Side-chain swaps in a minibinder against a Nocardioides peptidase C39-like domain-containing protein

Target sequence: MSLSETGRLVLGRQLQQPDQRSCGAAVAVMAEALRNDGYARRLLAGGDEEFDREVFAMHRRLTGPVDATGSLQAPWLRIVGTPPWALARQLARRSDGRRVVPARFRPGSAWAAMTASLARGELVPAYVGNRRLPRHVVLAVEQLEDAVRMYEPGSGRLVRATREEWTEGRLLLGGWREPWFVVSARR

Starting binder, 66 residues: KITRAIKYGVQWVKLMGGYESREESIETLRESGFSDEEIELIFELVEKYKDLDPEELFDKLEELSN

Predicted complex (target, then binder):
């Protein structure tokens, strides 16, 4: 899989999430920029301020009205900011849609789903955290040999995660060690 | 004392509740290699602790896995 020249420029700007609850929204904005050169050029032209505006708008879109009970969305909003099904719907294209693949009990299977999606040219949100909870969202953008390059929105940097780090729960993605799940293409 | 696998299964069902049906969660657990006995225990624990929010539940699961 290869990134466009404009996409590489956007990733190089180190665009950083504006607050701690916006990592999922930042991932969604970056995913759109990497799939839409016009959008990418607008972000490059507007810099951090344009990115922040787009992230806040995306966050509102992803977290829309709470359902009638309110209970399930509230925990996700507090814990990580964005529920994974919201990202699945946002990133869905003409394919069979997206699914949330657990990484906790079968991290190798989640790695395989993520890398297969990358090989098809599809970007993959990954949820990471500690033993207790998913706490952060990153975006897998490029497969390397036995590693994946991730946009980490807390720092705005690209971070390399190896398959070994993933399977052994030794990640360093925004300070979080444990993979929780990925939002990958259906097969 | 519950296994790590059971703990992770309970965490999954709690987090995905309301977005997956019970049947969908059972299928995810089967595809992941859980036995019928393990799946039954997972749902028993989810029901037993249904009034705990995810943070409280996950603290309880750490207790039970020690």
């Amino acid at each position: 899989m290869s990134l466009s020249e404009t996409g590489r420029l956007v990733l190089g700007r180190q665009l950083q999430q504006p607050d701690q609850r916006s990592c999922g929204a930042a991932v969604a904005v970056m995913a759109e920029a990497l799939r839409n050169d016009g959008y990418a050029r607008r972000l490059l032209a507007g810099g951090d301020e344009e990115f922040d505006r787009e992230v806040f708008a995306m966050h509102r879109r992803l977290t829309g009205p709470v359902d009638a009970t309110g209970s399930l969305q509230a925990p996700w909003l507090r814990i990580v900011g964005t529920p994974p099904w919201a990202l699945a719907r946002q990133l869905a294209r003409r394919s069979d849609g997206r699914r949330v693949v657990p990484a906790r009990f079968r991290p190798g299977s989640a790695w395989a789903a993520m890398t297969a999606s990358l090989a098809r040219g599809e970007l993959v949100p990954a949820y990471v955290g500690n033993r207790r909870l998913p706490r952060h969202v990153v975006l897998a953008v490029e497969q390397l040999e036995d590693a994946v390059r991730m946009y980490e929105p807390g720092s705005g940097r690209l971070v390399r995660a190896t398959r070994e780090e993933w399977t052994e729960g030794r990640l360093l993605l925004g300070g979080w060690r444990e993979p929780w799940f990925v939002v990958s293409a259906r097969r | 004392k519950i296994t790590r696998a059971i703990k992770y299964g309970v965490q999954w069902v709690k987090l995905m509740g309301g977005y997956e049906s019970r049947e969908e969660s059972i299928e995810t657990l089967r595809e992941s290699g859980f036995s019928d006995e393990e799946i039954e225990l997972i749902f028993e624990l989810v029901e037993k602790y249904k009034d705990l929010d995810p943070e409280e539940l996950f603290d309880k699961l750490e207790e039970l896995s020690n």

The site on the target combines helix residues P75, W76, I79 and W85, strand residues V100 to P102, W180 and F181, and loops that include R104 to R106 and R131 to P134. It is largely hydrophobic, with arginines in the loops. Every structure described here, like every gain, loss or lack of change in binding, is computed rather than measured. Each mutant is compared with the parent, the best design so far.

In binder helix 1, W12 packs against target V100, P102, F105 and F181. How does W to F at position 12 affect affinity? Predicted affinity decreases. F12 keeps the other contacts but loses V100, and binder R4 now lies near the like-charged target R104, which may contribute.

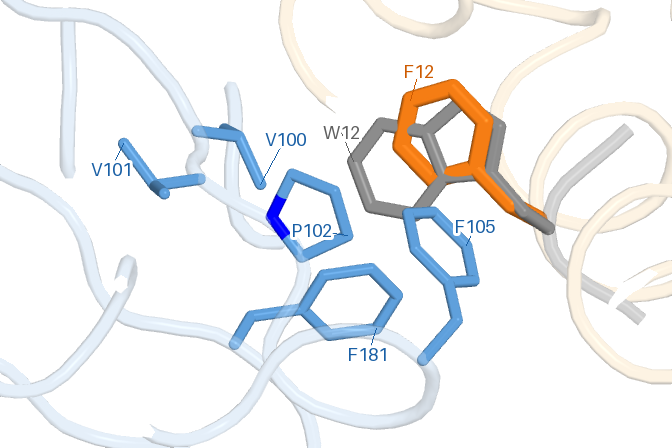
W to F at position 12, with the old side chain gray, the new one orange, and target residues including P102, F105 and F181 blue. In every panel, a dashed line is a polar contact in that particular model; the text goes by what most predictions agree on, which may be fewer bonds.

In binder helix 2, S32 touches target F105 and makes a backbone hydrogen bond with R106. Does S to Y at position 32 damage the interface? No, it is predicted to benefit binding, and this mutant becomes the parent. Y32 lies against target P102, F105 and R106, while binder L15 gains target F181 and binder T28 loses P102. The ring probably covers nonpolar surface that serine leaves exposed.

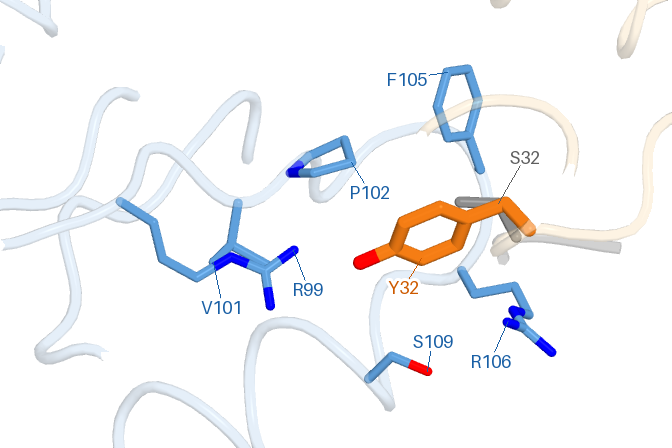
S to Y at position 32, beside target P102, F105 and R106.

In binder helix 4, P54 touches target P75. Does P to W at position 54 deserve priority when choosing binders to make? Not on this comparison: predicted binding is about the same, so the parent stays. W54 adds target W76, I79 and L133, but binder M16 loses target W85, possibly offsetting the gain.

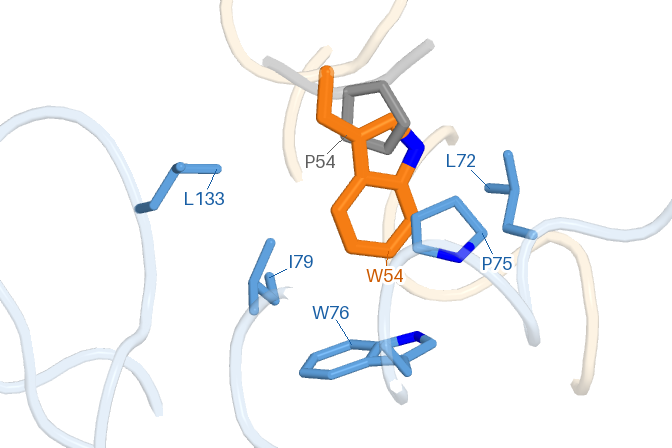
P to W at position 54, beside target P75, W76, I79 and L133.

Binder F58, also in helix 4, rests on target L133 and W180. Might F to Q at position 58 give poorer binding? Yes, poorer binding is expected. Q58 touches target R132 instead, and binder L15 and M16 lose target P134 and W85, respectively. A new salt bridge from binder E55 to target R135 apparently cannot make up for the lost hydrophobic packing.

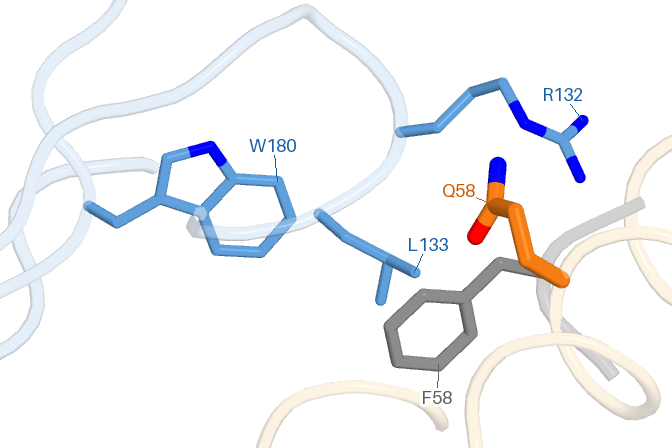
F to Q at position 58, beside target R132, L133 and W180.

Binder L15, in helix 1, sits among target W76, P134, W180 and F181, with a backbone hydrogen bond to W76. Could L to K at position 15 weaken the interaction? Yes, it is predicted to weaken it greatly. No reliable bound arrangement emerges, probably because burying a charge in this hydrophobic pocket is costly.

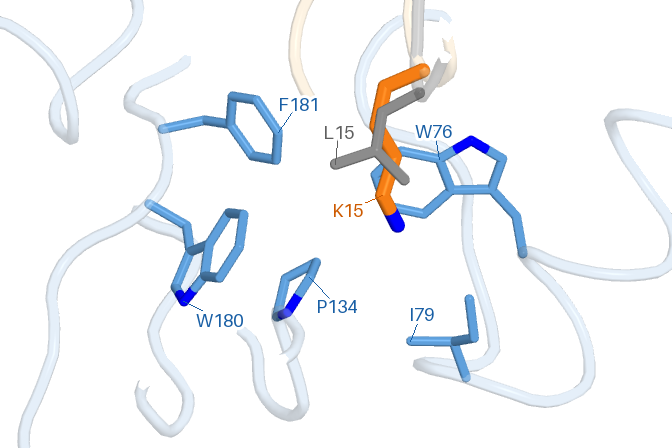
L to K at position 15, overlaid on the parent's pose among target W76, P134, W180 and F181.

D53, in a binder loop, only grazes target R78. True or false: D to G at position 53 changes binding very little? True, by prediction, and the parent stays. G53 has no consistent target contact, and gains and losses elsewhere seem to balance, suggesting that the aspartate contributes little.

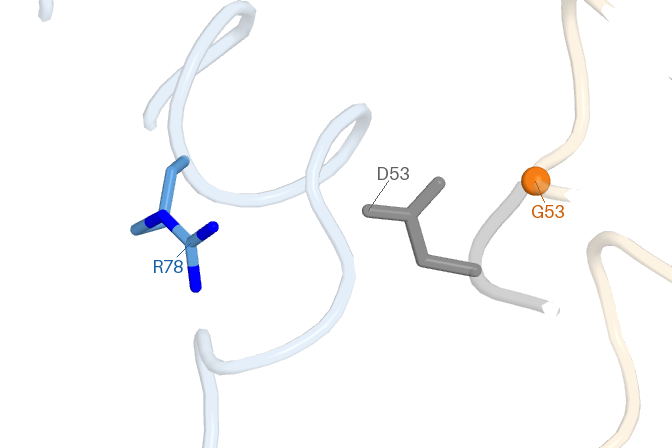
D to G at position 53, near target R78.

The parent's W12 contacts target V100, V101, P102, F105 and F181. What does W to Y at position 12 do to affinity? Predicted affinity increases, and Y12 joins Y32 in the parent. It retains target P102, F105 and F181, while binder M16 gains F181 and binder F58 trades target L133 for R131. Phenylalanine had the same partners at position 12, so these alone do not explain the gain. The hydroxyl may help, though the two swaps were made in different parents.

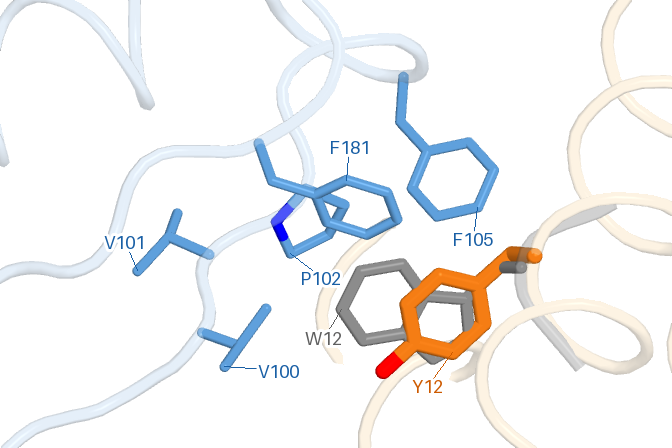
W to Y at position 12, beside target V100, P102, F105 and F181.

In binder helix 4, E55 lies against target R132 and L133 and forms a salt bridge with R132. Does E to K at position 55 harm the interface? Yes, predicted binding suffers badly. K55 keeps only L133. The likely cost is exchanging attraction for repulsion beside an arginine-rich loop.

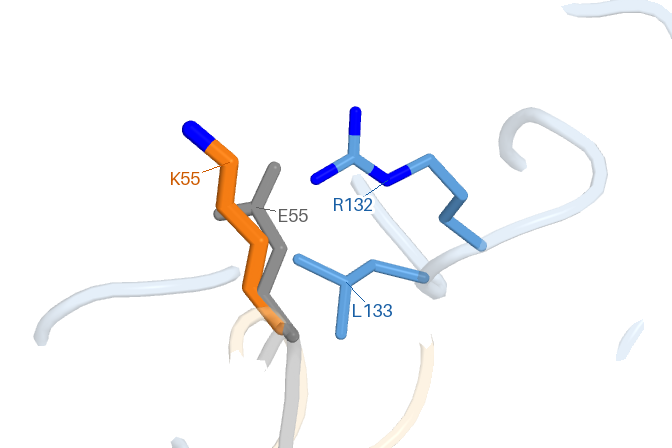
E to K at position 55, beside target R132 and L133.

Binder M16, in helix 1, touches target V100 and F181. Should M to F at position 16 be prioritized? No, modelled binding falls. F16 keeps both partners and adds target W85, while binder F58 loses target R131. The contacts offer no clear explanation, but a rigid ring may fit less comfortably than flexible methionine.

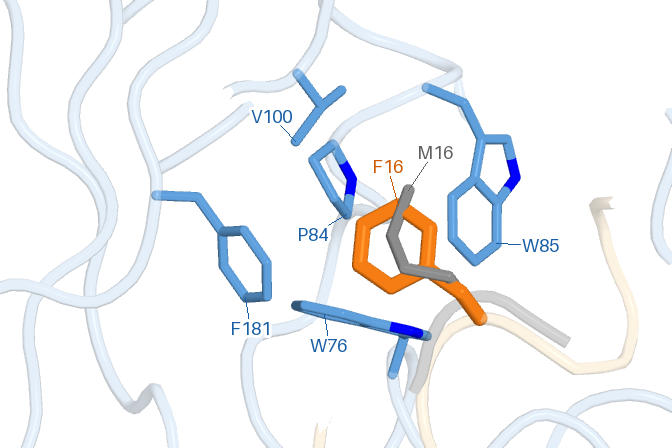
M to F at position 16, beside target W85, V100 and F181.

Y19, in a binder loop, leans on target W85. Might Y to I at position 19 make a weaker binder? Yes, much poorer binding is expected. I19 still touches W85, while binder L29 loses target F105. A short, branched side chain is probably a poor substitute for a broad ring against tryptophan.

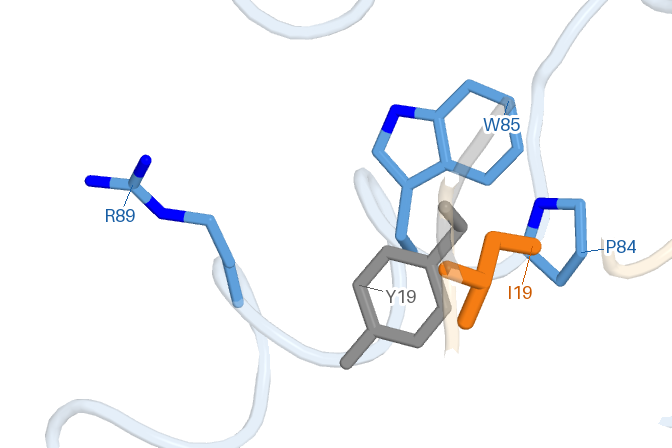
Y to I at position 19, beside target P84, W85 and R89.

The parent's Y32 covers target P102, F105 and R106, with a backbone hydrogen bond to R106. Could Y to Q at position 32 loosen the interaction? Yes, a large loss is predicted. Q32 keeps P102, F105 and the hydrogen bond but no longer packs against R106, and binder L15 and M16 both lose target F181. Together with the serine comparison, this suggests that the ring matters.

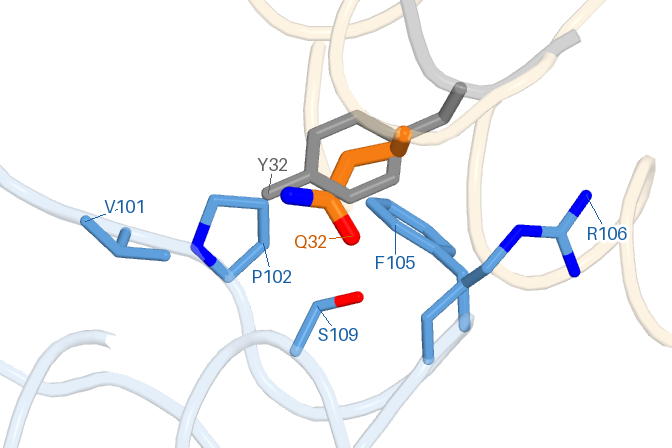
Y to Q at position 32, beside target P102, F105 and R106.

Binder F58 now rests against target R131 and R132. True or false: F to Y at position 58 makes little difference? True, computed binding is similar, and the parent keeps F58. Y58 has the same partners, so the ring seems to do the work and the hydroxyl is tolerated.

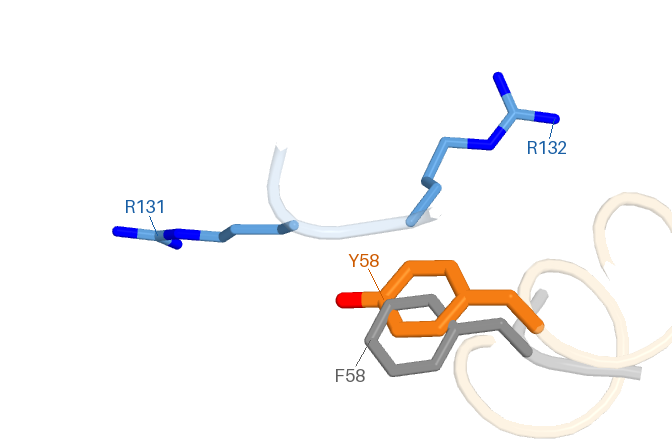
F to Y at position 58, beside target R131 and R132.

In binder helix 1, G9 just brushes target F105. What is the effect of G to L at position 9? Predicted affinity drops steeply, and the mutant cannot be placed on the target with confidence. Leucine probably crowds F105 or disturbs the binder's own packing. A residue with little contact can matter by leaving room.

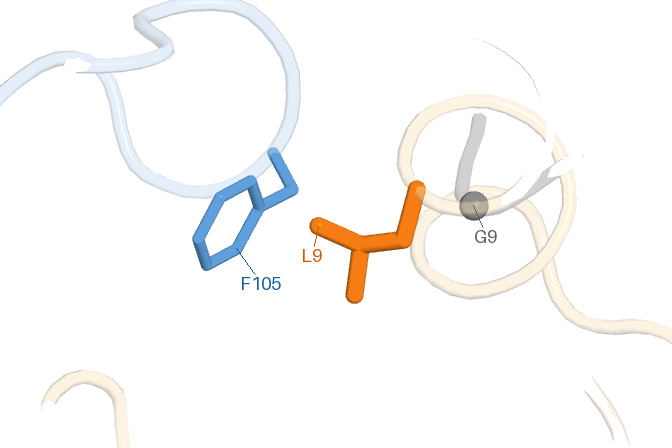
G to L at position 9, near target F105.

The parent's Y12 meets target P102, F105 and F181. Does Y to I at position 12 damage the interface? Yes, binding is predicted to suffer severely. No dependable complex is obtained. All three aromatic residues tried here reach this patch, suggesting that it needs a ring's length and flat face.

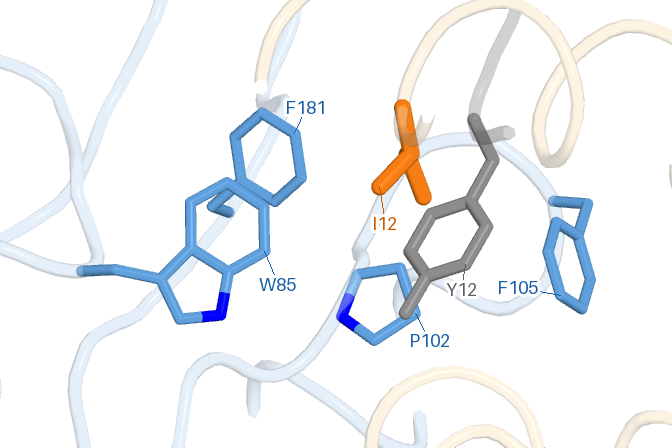
Y to I at position 12, beside target P102, F105 and F181.

Binder P54 still touches only target P75. With Y12 now in the parent, is P to W at position 54 worth prioritizing? Yes, predicted binding rises, and the swap is carried forward. W54 spans target P75, W76 and I79, while binder F58 trades target R131 for L133. The indole probably adds useful hydrophobic cover. The two parents given this swap differ only at position 12, so its value appears to depend on that residue.

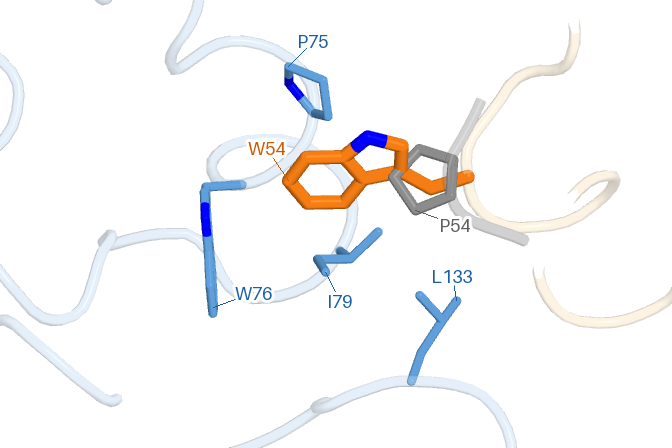
P to W at position 54, near target P75, W76 and I79.

In this parent, E55 touches only target L133. Might E to M at position 55 give poorer binding? Yes, far poorer binding is expected. The mutant has no convincing bound position, which the L133 contact alone does not explain. Since lysine also fares badly, negative charge near the target's arginines may matter even without a modelled salt bridge.

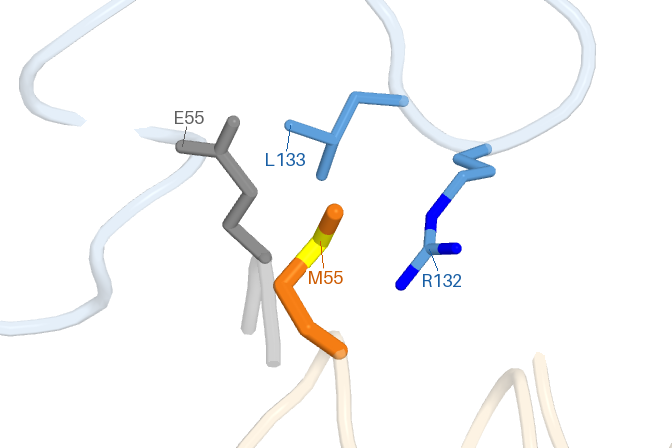
E to M at position 55, beside target R132 and L133.

The best design carries W to Y at position 12, S to Y at position 32 and P to W at position 54. Its interface is modelled with confidence, and it is predicted to bind far better than the starting binder.

Final sequence: KITRAIKYGVQYVKLMGGYESREESIETLREYGFSDEEIELIFELVEKYKDLDWEELFDKLEELSN

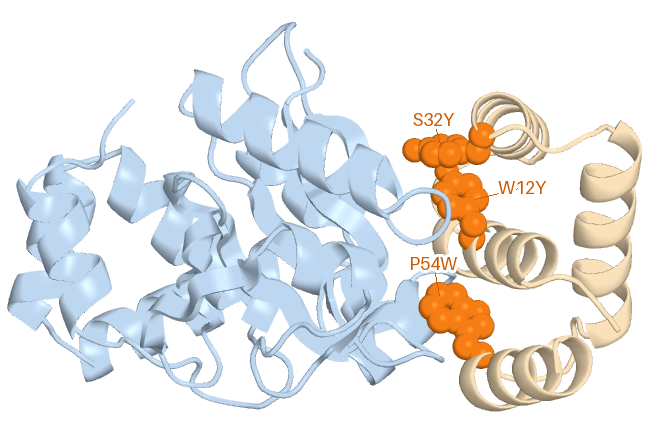
The final complex, with the target pale blue, the binder pale orange and the changed side chains Y12, Y32 and W54 as orange spheres.

For this target, the predictions favor a hydrophobic, aromatic binding face with an acidic edge. Tyrosines at binder positions 12 and 32 cover target P102 and F105, leucine at 15 fills the pocket by target W76 and W180, and methionine at 16 and tyrosine at 19 meet target W85. With Y12 present, tryptophan at binder position 54 suits target P75, W76 and I79, while position 58 accepts phenylalanine or tyrosine. Glutamate is favored at binder position 55, near the target loop where R132 and R131 form salt bridges with binder D59 and E62, neither of which was varied. The predictions argue against bulk at binder position 9, lysine at 15, phenylalanine at 12 or 16, removing the acid at 55, and giving up the rings at 12, 19, 32 or 58.